# Shaping a nanobody against a Dabb family protein

A surface that mixes charged and oily side chains poses a chemical problem: a binder has to cover the nonpolar parts without stranding the charges away from water. The target here, a Dabb family protein from Flavobacteriaceae, offers such a site, largely helical, with acidic residues set among hydrophobic ones. All structures and binding effects below are computed estimates that only experiments could confirm.

Target sequence: MKVDSNNFEPTFVHNVYFWLKNPNSEDDKKVFKTSLRKFLDASKYANTNFIGVAPNATRDVVDGSFTFSLLVSFTSVENQQKYQDEEAHLTFIEESAHLWDKVVVYDSTTI

Starting nanobody: QVQLQESGGGLVQPGGSLRLSCAASGTTRPPYAMGWYRQAPGKERELVASISVRGVAYYAESVEGRFTISRDNVKNTLYLQMNSLKPEDTAMYYCRDEYSGSWGQGTQVTVSS

Predicted complex (target, then binder):
């Protein structure tokens, strides 16, 4: 059995879950995704990122109620703090915050 | 952990003015975006105005030209100056941290002759 090395070794992981006000609006989803992608592409401090949707899941433990998820990794806590103050981040909020009803953030640091 | 407290509501005659305030506490930085919402009996809560930490403001059509949103990032306070008030402005007014989704308790505005 071959064991591949895993090079995903971030210091800090930022997980964000968005509930849109109108989760079935294709226009709202398009605006949100476009704005979020523009921000992440412009960020100087985000290491890696992933934008997702809730999967079709049958297990009860899977909370699939969110509209979009975001994972961002950082090489340091300082970089996560700088990420929060980036002009592109503020622009994303200005363009998109009116679209969401609720946001939940789970931040974690490496063990 | 963000706590929001509205004030400044009351009873006013049509054509009058009120200034609402919302103090934000429990945070070490100004919220990225804040908004005023209102809810009349039997209606859904609706956005009245919002403002980013950079001062970029948005207004609902029904209040544009009459209401002014502003914020003081040093005092962590959000304001709504309401002029030329009409009976249809009667509602419970709520302050919201637009990023986190946290709500204040609300302050009642009643416009009646």
């Amino acid at each position: 059995m071959k064991v591949d090395s895993n090079n995903f070794e971030p210091t800090f992981v930022h997980n964000v879950y968005f509930w849109l006000k109108n989760p079935n609006s294709e226009d709202d989803k398009k605006v949100f995704k476009t704005s979020l992608r523009k921000f992440l592409d412009a960020s100087k401090y985000a290491n890696t990122n992933f934008i997702g949707v809730a999967p079709n899941a049958t297990r009860d433990v899977v909370d699939g109620s969110f509209t979009f998820s975001l994972l961002v990794s950082f090489t340091s806590v300082e970089n996560q703090q700088k990420y929060q103050d980036e002009e592109a981040h503020l622009t994303f909020i200005e363009e998109s915050a009116h679209l969401w009803d609720k946001v939940v953030v789970y931040d974690s640091t490496t063990i | 952990q963000v706590q929001l407290q509205e004030s400044g509501g009351g009873l006013v005659q049509p054509g009058g003015s009120l200034r609402l305030s919302c103090a934000a506490s429990g945070t070490t930085r100004p919220p990225y975006a804040m908004g005023w919402y209102r809810q009349a009996p039997g209606k859904e809560r609706e956005l009245v105005a919002s403002i980013s930490v950079r001062g970029v403001a948005y207004y609902a059509e029904s209040v544009e030209g009459r209401f002014t949103i502003s914020r003081d990032n040093v005092k962590n306070t959000l304001y709504l100056q309401m002029n030329s008030l009409k009976p249809e402005d009667t509602a419970m007014y709520y302050c919201r941290d637009e990023y986190s989704g946290s709500w204040g308790q609300g302050t009642q505005v009643t416009v009646s002759s």

Numbering runs sequentially along each chain and follows no antibody scheme. Every mutation is in the binder, whose recognition loops are CDR1, CDR2 and CDR3. Each variant is built on and compared with the incumbent, the best design so far.

## 1. Variant E98→D

Q: Binder E98, in CDR3, hydrogen-bonds through its backbone to target W100. Is the E98→D variant a weaker or stronger partner for the target?

A: Apparently neither, by prediction, so the incumbent stays. D98 only grazes target A97 and W100. The hydrogen bond disappears at no evident cost, suggesting that it contributes little.

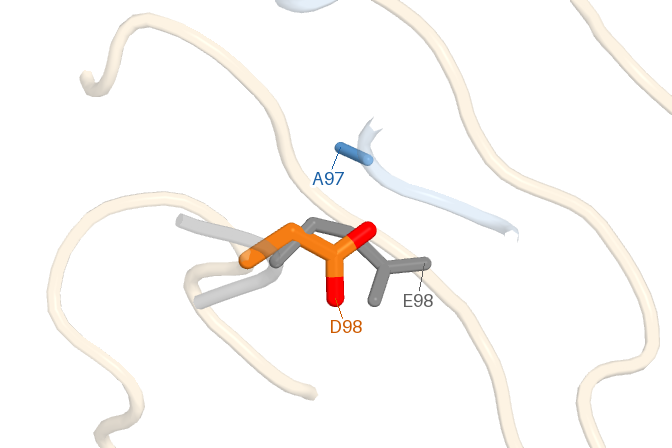
E98→D near target A97, with the old side chain gray, the new one orange and target residues blue, as in all the close-ups. Here and below, any dashes link polar atoms that lie close in one sampled model; a bond that most other predictions lack is treated as absent in the text.

## 2. Variant Y32→A with R96→W

Q: In CDR1, Y32 hydrogen-bonds to target Q84 and rests against H89, L90 and I93. In CDR3, R96 lies against target D101 and bonds to its backbone, close to the like charge of target K21. Would Y32→A with R96→W disrupt binding?

A: Yes, predicted binding is badly disrupted, and the pair is discarded. No reliable binding arrangement emerges. Removing the tyrosine ring could leave a hollow, or tryptophan could crowd its neighbors, but the two effects cannot be separated.

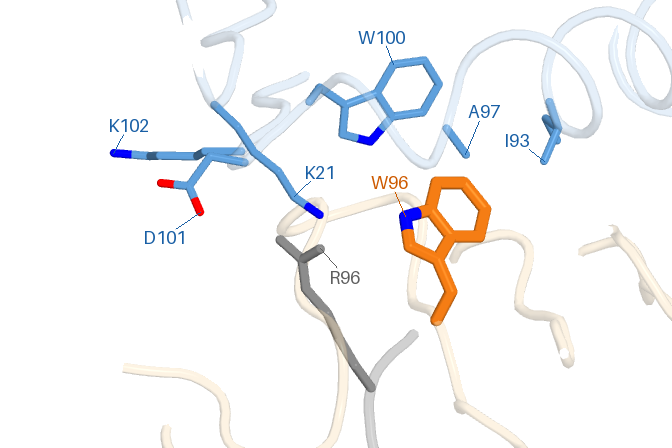
R96→W with target K21, W100, D101 and their neighbors.

## 3. Variant R29→Y with S52→Y

Q: R29 in CDR1 makes a hydrogen bond to target Q84 and a salt bridge to D85. S52 in CDR2 touches and hydrogen-bonds to target E94. Is R29→Y with S52→Y a gain or a loss for binding?

A: Seemingly a wash in the prediction, and neither is kept. Y29 merely brushes target Q81 and D85, while Y52 lies against I93 and E94, and binder V56 loses touch with E94. New packing may offset the lost polar bonds.

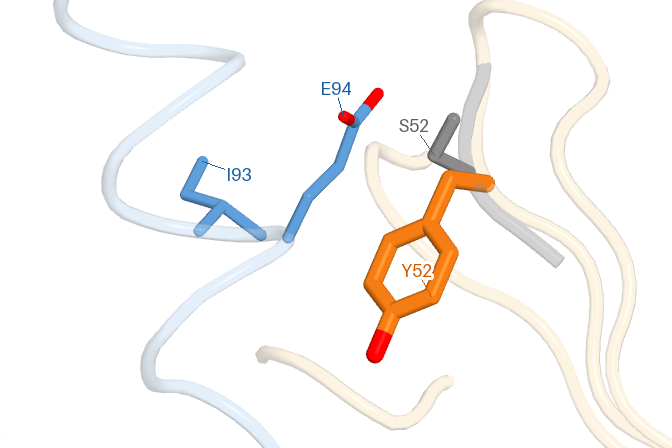
S52→Y beside target I93 and E94.

## 4. Variant R54→H

Q: R54 in CDR2 forms salt bridges with target E87 and E94, hydrogen-bonds to T91 and leans on L90. Should we expect R54→H to boost binding?

A: No, expect a steep decline in modelled binding, so R54 stays. The variant finds no dependable placement. Histidine is shorter and mostly uncharged at neutral pH, so it probably cannot span the two glutamates.

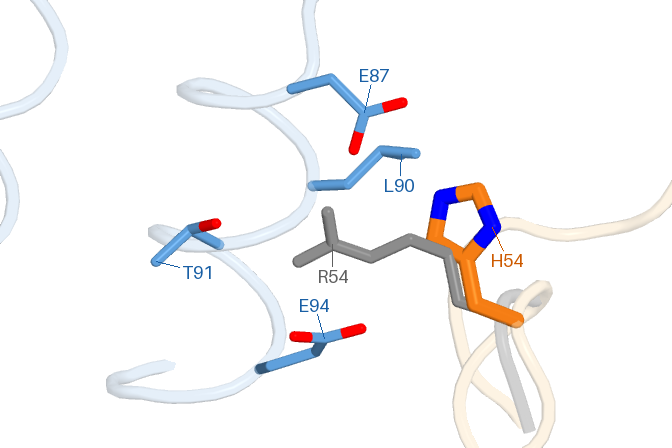
R54→H laid onto the incumbent's pose, with target E87, L90, T91 and E94.

## 5. Variant R29→Y

Q: Binder R29 engages target Q84 and D85. If R29→Y were made alone, would binding suffer?

A: Yes, predicted binding suffers severely, and the mutation is dropped. The complex has no trustworthy pose, plausibly because tyrosine cannot replace the charge pairing with D85. Comparison with variant 3 suggests that S52→Y compensates for this loss there.

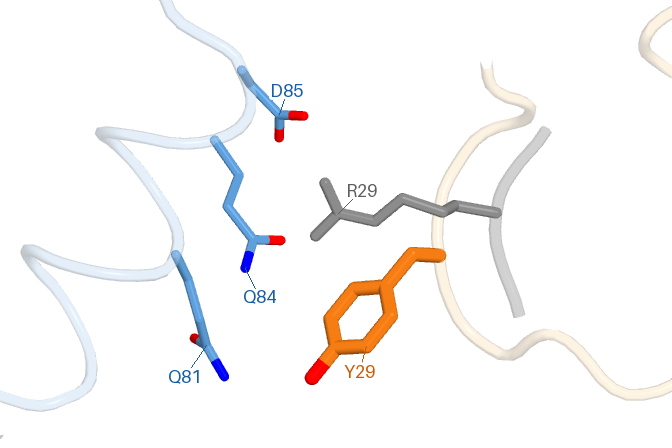
R29→Y laid onto the incumbent's pose, with target Q81, Q84 and D85.

## 6. Variant Y99→H

Q: Y99 in CDR3 sits against target I93 and W100. What is the expected binding outcome of Y99→H?

A: Probably diminished binding, as computed, so the incumbent stands. The variant's position on the target is uncertain. A more polar ring is likely a poorer match for these two hydrophobic side chains.

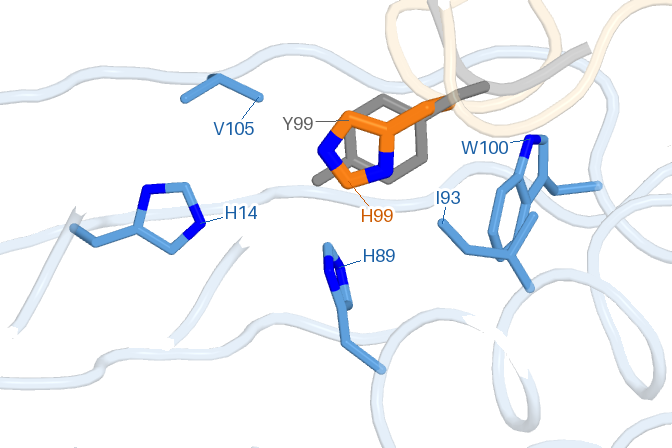
Y99→H among target H14, H89, I93, W100 and V105.

## 7. Variant S52→I

Q: Binder S52 hydrogen-bonds to target E94. Is the S52→I variant a weaker or stronger partner?

A: Much weaker, the prediction suggests, and it is set aside. No convincing complex forms in the model. Losing the hydrogen bond may not be the whole reason, since Y52 also lacks it in variant 3. Isoleucine branches next to the backbone and may fit awkwardly beside E94.

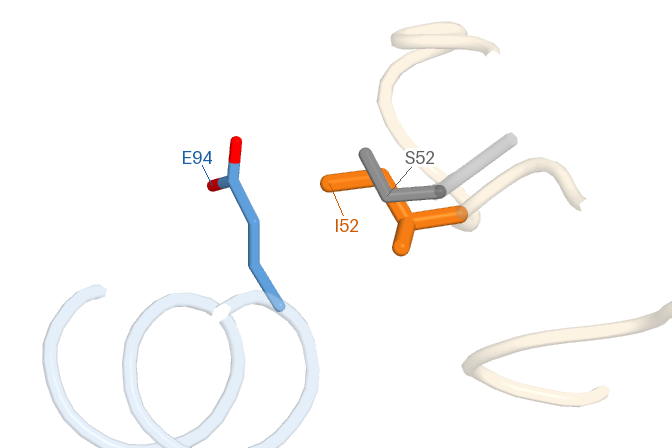
S52→I next to target E94.

## 8. Variant Y99→I

Q: The ring of binder Y99 meets target I93 and W100. Would Y99→I disrupt binding?

A: No, it greatly enhances predicted binding, and this variant becomes the incumbent. I99 touches the same two target residues. Elsewhere, binder Y32 gives up target H89 and the Q84 backbone while gaining a hydrogen bond to D85, and framework L47 reaches target H98. A compact, fully nonpolar side chain may let the nanobody settle better than either tyrosine or histidine does.

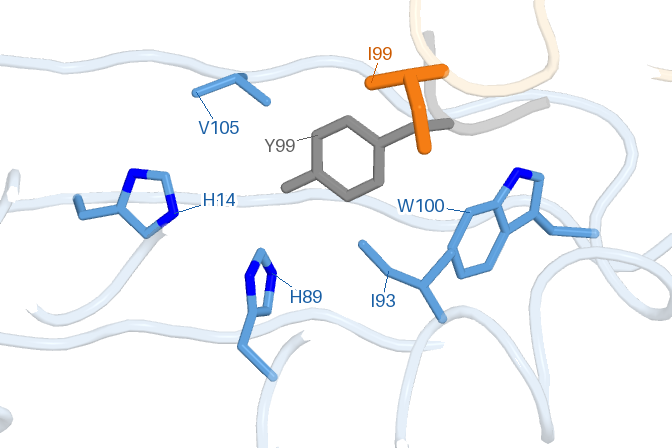
Y99→I among target H14, H89, I93, W100 and V105.

## 9. Variant R96→K with E98→I

Q: Binder R96 hydrogen-bonds to the backbone of target D101, and the backbone of binder E98 bonds to target W100. Would you call R96→K with E98→I a gain or a loss?

A: Seemingly a gain in computed binding, and both mutations join the incumbent. K96 preserves the bond to D101, and I98 nestles against W100, although binder Y37 loses its hydrogen bond and packing with target K21. Hydrophobic cover for W100 is a plausible benefit, but neither mutation can be credited alone.

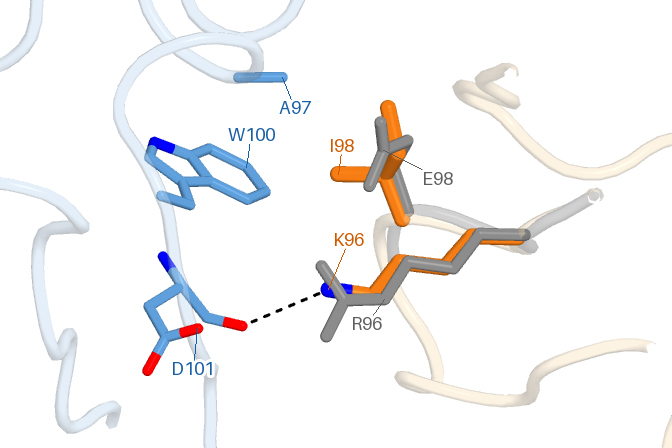
R96→K and E98→I with target A97, W100 and D101.

## 10. Variant I99→Y

Q: Binder I99 rests on target I93 and W100. With K96 and I98 in place, should we expect I99→Y to boost binding?

A: No, a sharp decline is predicted, and I99 remains. Y99 hydrogen-bonds to target Q84 and contacts H89 and I93, but leaves W100. Binder V53 also picks up target L90. These additions do not make up the difference, supporting the idea that isoleucine fits the hydrophobic patch better.

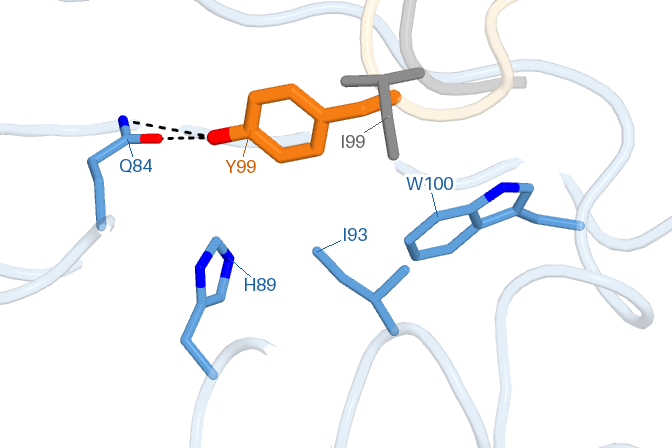
I99→Y with target Q84, H89, I93 and W100.

## 11. Variant R54→N

Q: Binder R54 links target E87, L90, T91 and E94. If R54→N were made, would binding suffer?

A: Yes, modelled binding suffers heavily, leaving the incumbent unchanged. No pose is predicted with confidence. Asparagine can form hydrogen bonds, but presumably lacks the reach and charge that the glutamates call for.

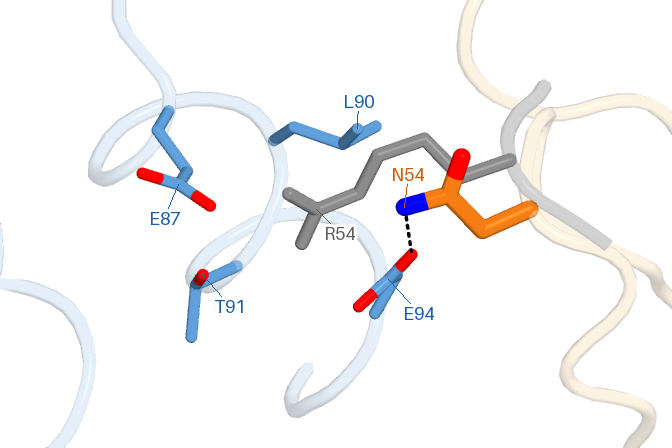
R54→N with target E87, L90, T91 and E94.

## 12. Variant Y32→W with S50→A

Q: Binder Y32 hydrogen-bonds to target D85 and covers L90 and I93, while S50 in CDR2 just skims target H98. What is the expected outcome of Y32→W with S50→A?

A: Probably much diminished binding, by prediction, and neither is adopted. W32 touches target D85 and L90 without the hydrogen bond or the I93 contact, and A50 has no lasting contact. Binder K96 also releases target D101, and I99 leaves W100. The larger ring may unsettle CDR3, though S50→A could share responsibility.

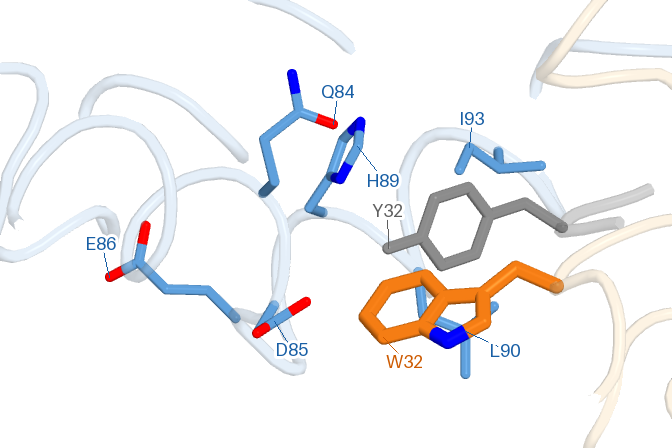
Y32→W with target Q84, D85, L90, I93 and their neighbors.

## 13. Variant R54→T

Q: Binder R54 pairs with target E87 and E94 and also meets L90 and T91. Is the R54→T variant a weaker or stronger partner?

A: Far weaker, it appears from the model, so arginine is retained. The binding geometry is unresolved. Short, neutral threonine is unlikely to replace either the salt bridges or the long stem lying over L90.

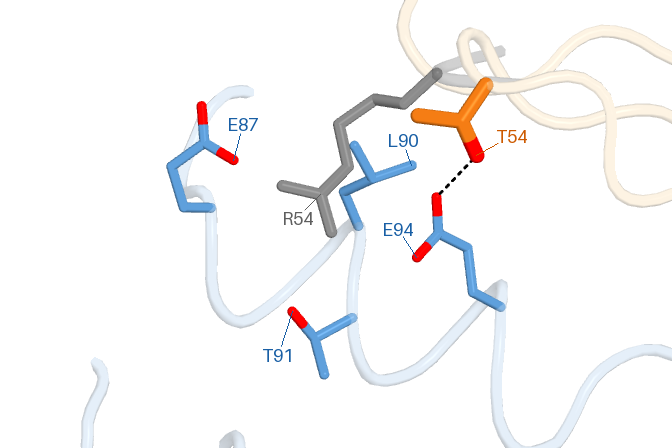
R54→T with target E87, L90, T91 and E94.

## 14. Variant A33→I

Q: A33 in CDR1 makes only glancing contact with target I93. Would A33→I disrupt binding?

A: No, it enhances predicted binding, and I33 is carried forward in the new incumbent. I33 fits against target I93, which binder I99 now leaves. Binder V53 gains packing with target L90, and R54 with E94. The larger side chain probably fills space that alanine leaves empty.

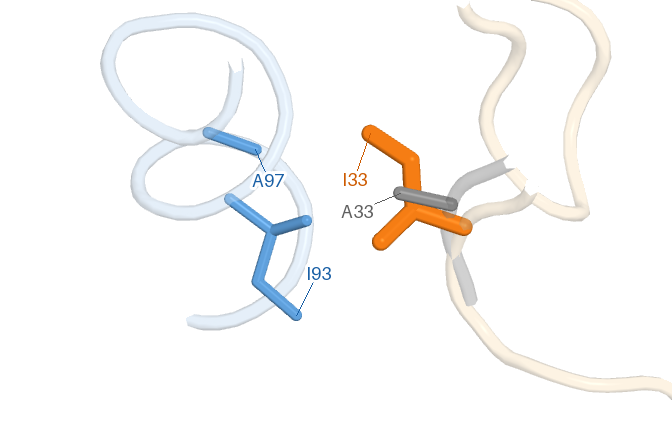
A33→I beside target I93 and A97.

## 15. Variant I33→W with S52→T

Q: Binder I33 contacts target I93, and binder S52 hydrogen-bonds to target E94. In your view, is I33→W with S52→T a gain or a loss?

A: Seemingly a large loss of computed binding, and both are rejected. W33 reaches target I93 and W100, while T52 keeps the E94 bond and adds L90. However, the nanobody shifts: its Y58 meets target A97, its Y32 loses D85 and I93, and its framework E44 loses a salt bridge to K21. Tryptophan's bulk or threonine's branching could be responsible.

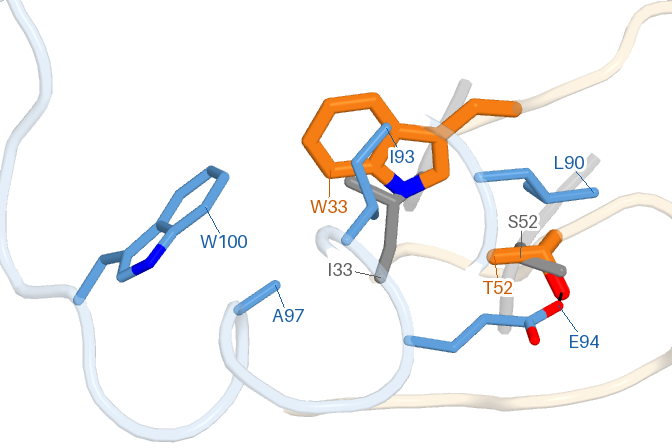
I33→W and S52→T with target L90, I93, E94, A97 and W100.

## 16. Variant Y58→D

Q: Y58 in CDR2 lies against target H98. Should we expect Y58→D to boost binding?

A: No, expect a large drop in predicted binding, so Y58 stays. D58 scarcely reaches H98, and the salt bridge from binder E44 to target K21 disappears. Aspartate probably offers too little surface, and it brings negative charge to an already acidic site.

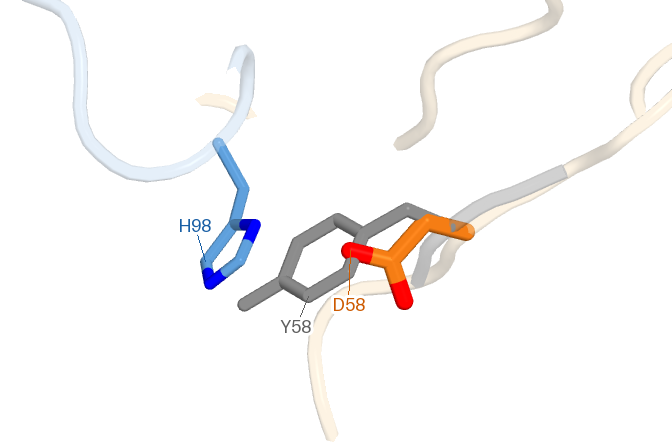
Y58→D beside target H98.

## 17. Variant Y58→F

Q: Binder Y58 presents its phenol ring to target H98. If Y58→F were made, would binding suffer?

A: No, it holds about steady in the prediction, and the incumbent is kept. F58 maintains the H98 contact, suggesting that the ring matters more than the hydroxyl. Binder E44 again parts from target K21, so that loss alone is unlikely to explain variant 16.

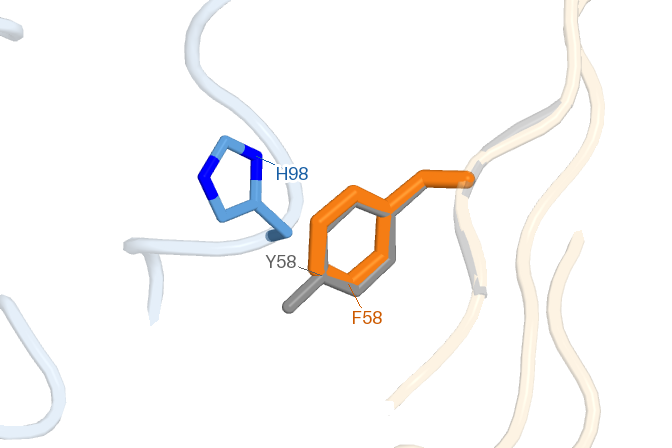
Y58→F beside target H98.

## 18. Variant Y32→W with R54→K

Q: Binder Y32 bonds to target D85 and touches Q84, L90 and I93. Binder R54 bridges target E87 and E94, bonds to T91 and lies along L90. What is the expected outcome of Y32→W with R54→K?

A: Probably a large fall in modelled binding, and the pair is not kept. W32 spreads over target Q84, D85, H89, L90 and I93 but lacks the hydrogen bond. K54 retains E87 and L90 while losing T91 and E94. Binder I99 regains target I93, and E44 loses K21. Broader packing apparently cannot repay the missing polar bonds, though either mutation could dominate.

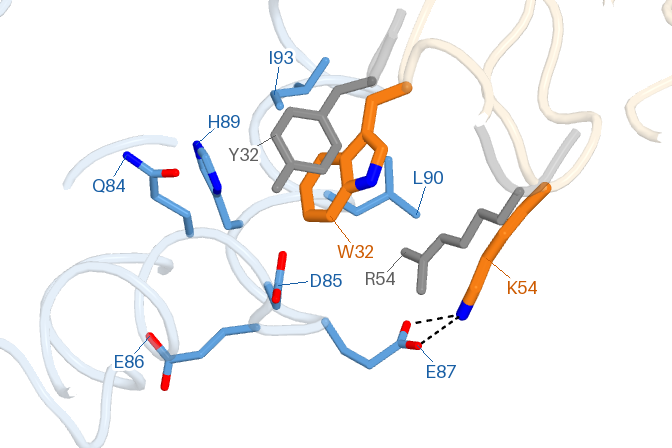
Y32→W and R54→K with target D85, E87, L90, I93 and their neighbors.

## 19. Variant R54→Q

Q: Binder R54 spans target E87, L90, T91 and E94. Is the R54→Q variant a weaker or stronger partner?

A: Far weaker, as predicted here, and R54 is retained. The model cannot place the variant reliably. Glutamine is longer than asparagine but still neutral. Taken together, the mutations at this position suggest a need for both positive charge and arginine's broad, forked tip.

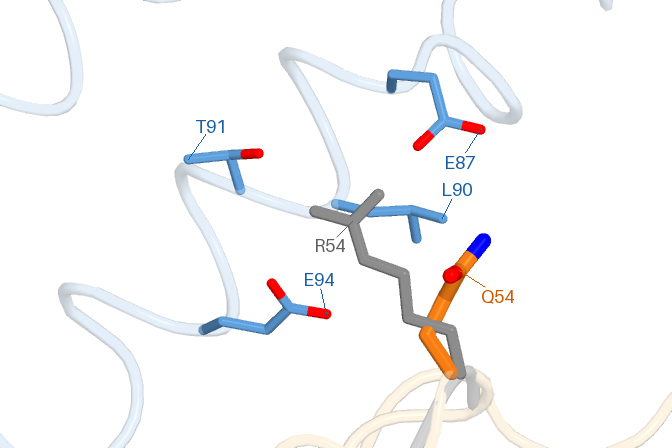
R54→Q laid onto the incumbent's pose, with target E87, L90, T91 and E94.

## The resulting design

The best design is variant 14, which carries A33→I, R96→K, E98→I and Y99→I. It is predicted to bind far better than the starting nanobody, and its interface is modelled with confidence.

Final nanobody: QVQLQESGGGLVQPGGSLRLSCAASGTTRPPYIMGWYRQAPGKERELVASISVRGVAYYAESVEGRFTISRDNVKNTLYLQMNSLKPEDTAMYYCKDIISGSWGQGTQVTVSS

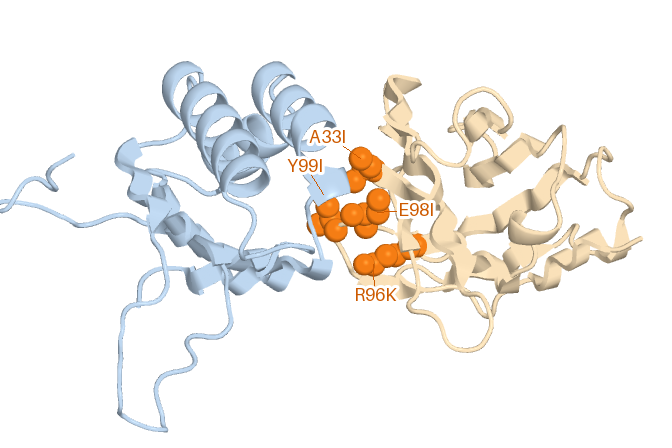
The whole final complex, with the target pale blue, the binder pale orange and the side chains that differ from the start as orange spheres.

## What this target wants from a binder

Around the target's acidic residues, the predictions favor well-placed charges and hydrogen-bond donors. Binder R54 has the strongest support, joining target E87, T91 and E94. Binder R29 pairs with target D85, Y32 bonds to D85 while covering L90 and I93, and S52 bonds to E94. The case for Y32 is less direct, because it is never mutated alone.

Over the hydrophobic patch, the predictions favor medium-sized aliphatic side chains: binder I33 against target I93, and binder I99 against target W100. Binder I98 also covers W100, though its benefit is seen only together with K96. Target H98 appears to suit an aromatic ring at binder position 58, either tyrosine or phenylalanine.

The same predictions argue against neutral replacements for binder R54, a lone tyrosine mutation at 29, isoleucine at 52, aspartate at 58, and tyrosine or histidine at 99. Tryptophan at binder positions 32, 33 and 96 also fares poorly, though always alongside another mutation. On this surface, the predictions favor a close fit that preserves the key polar bonds over added bulk.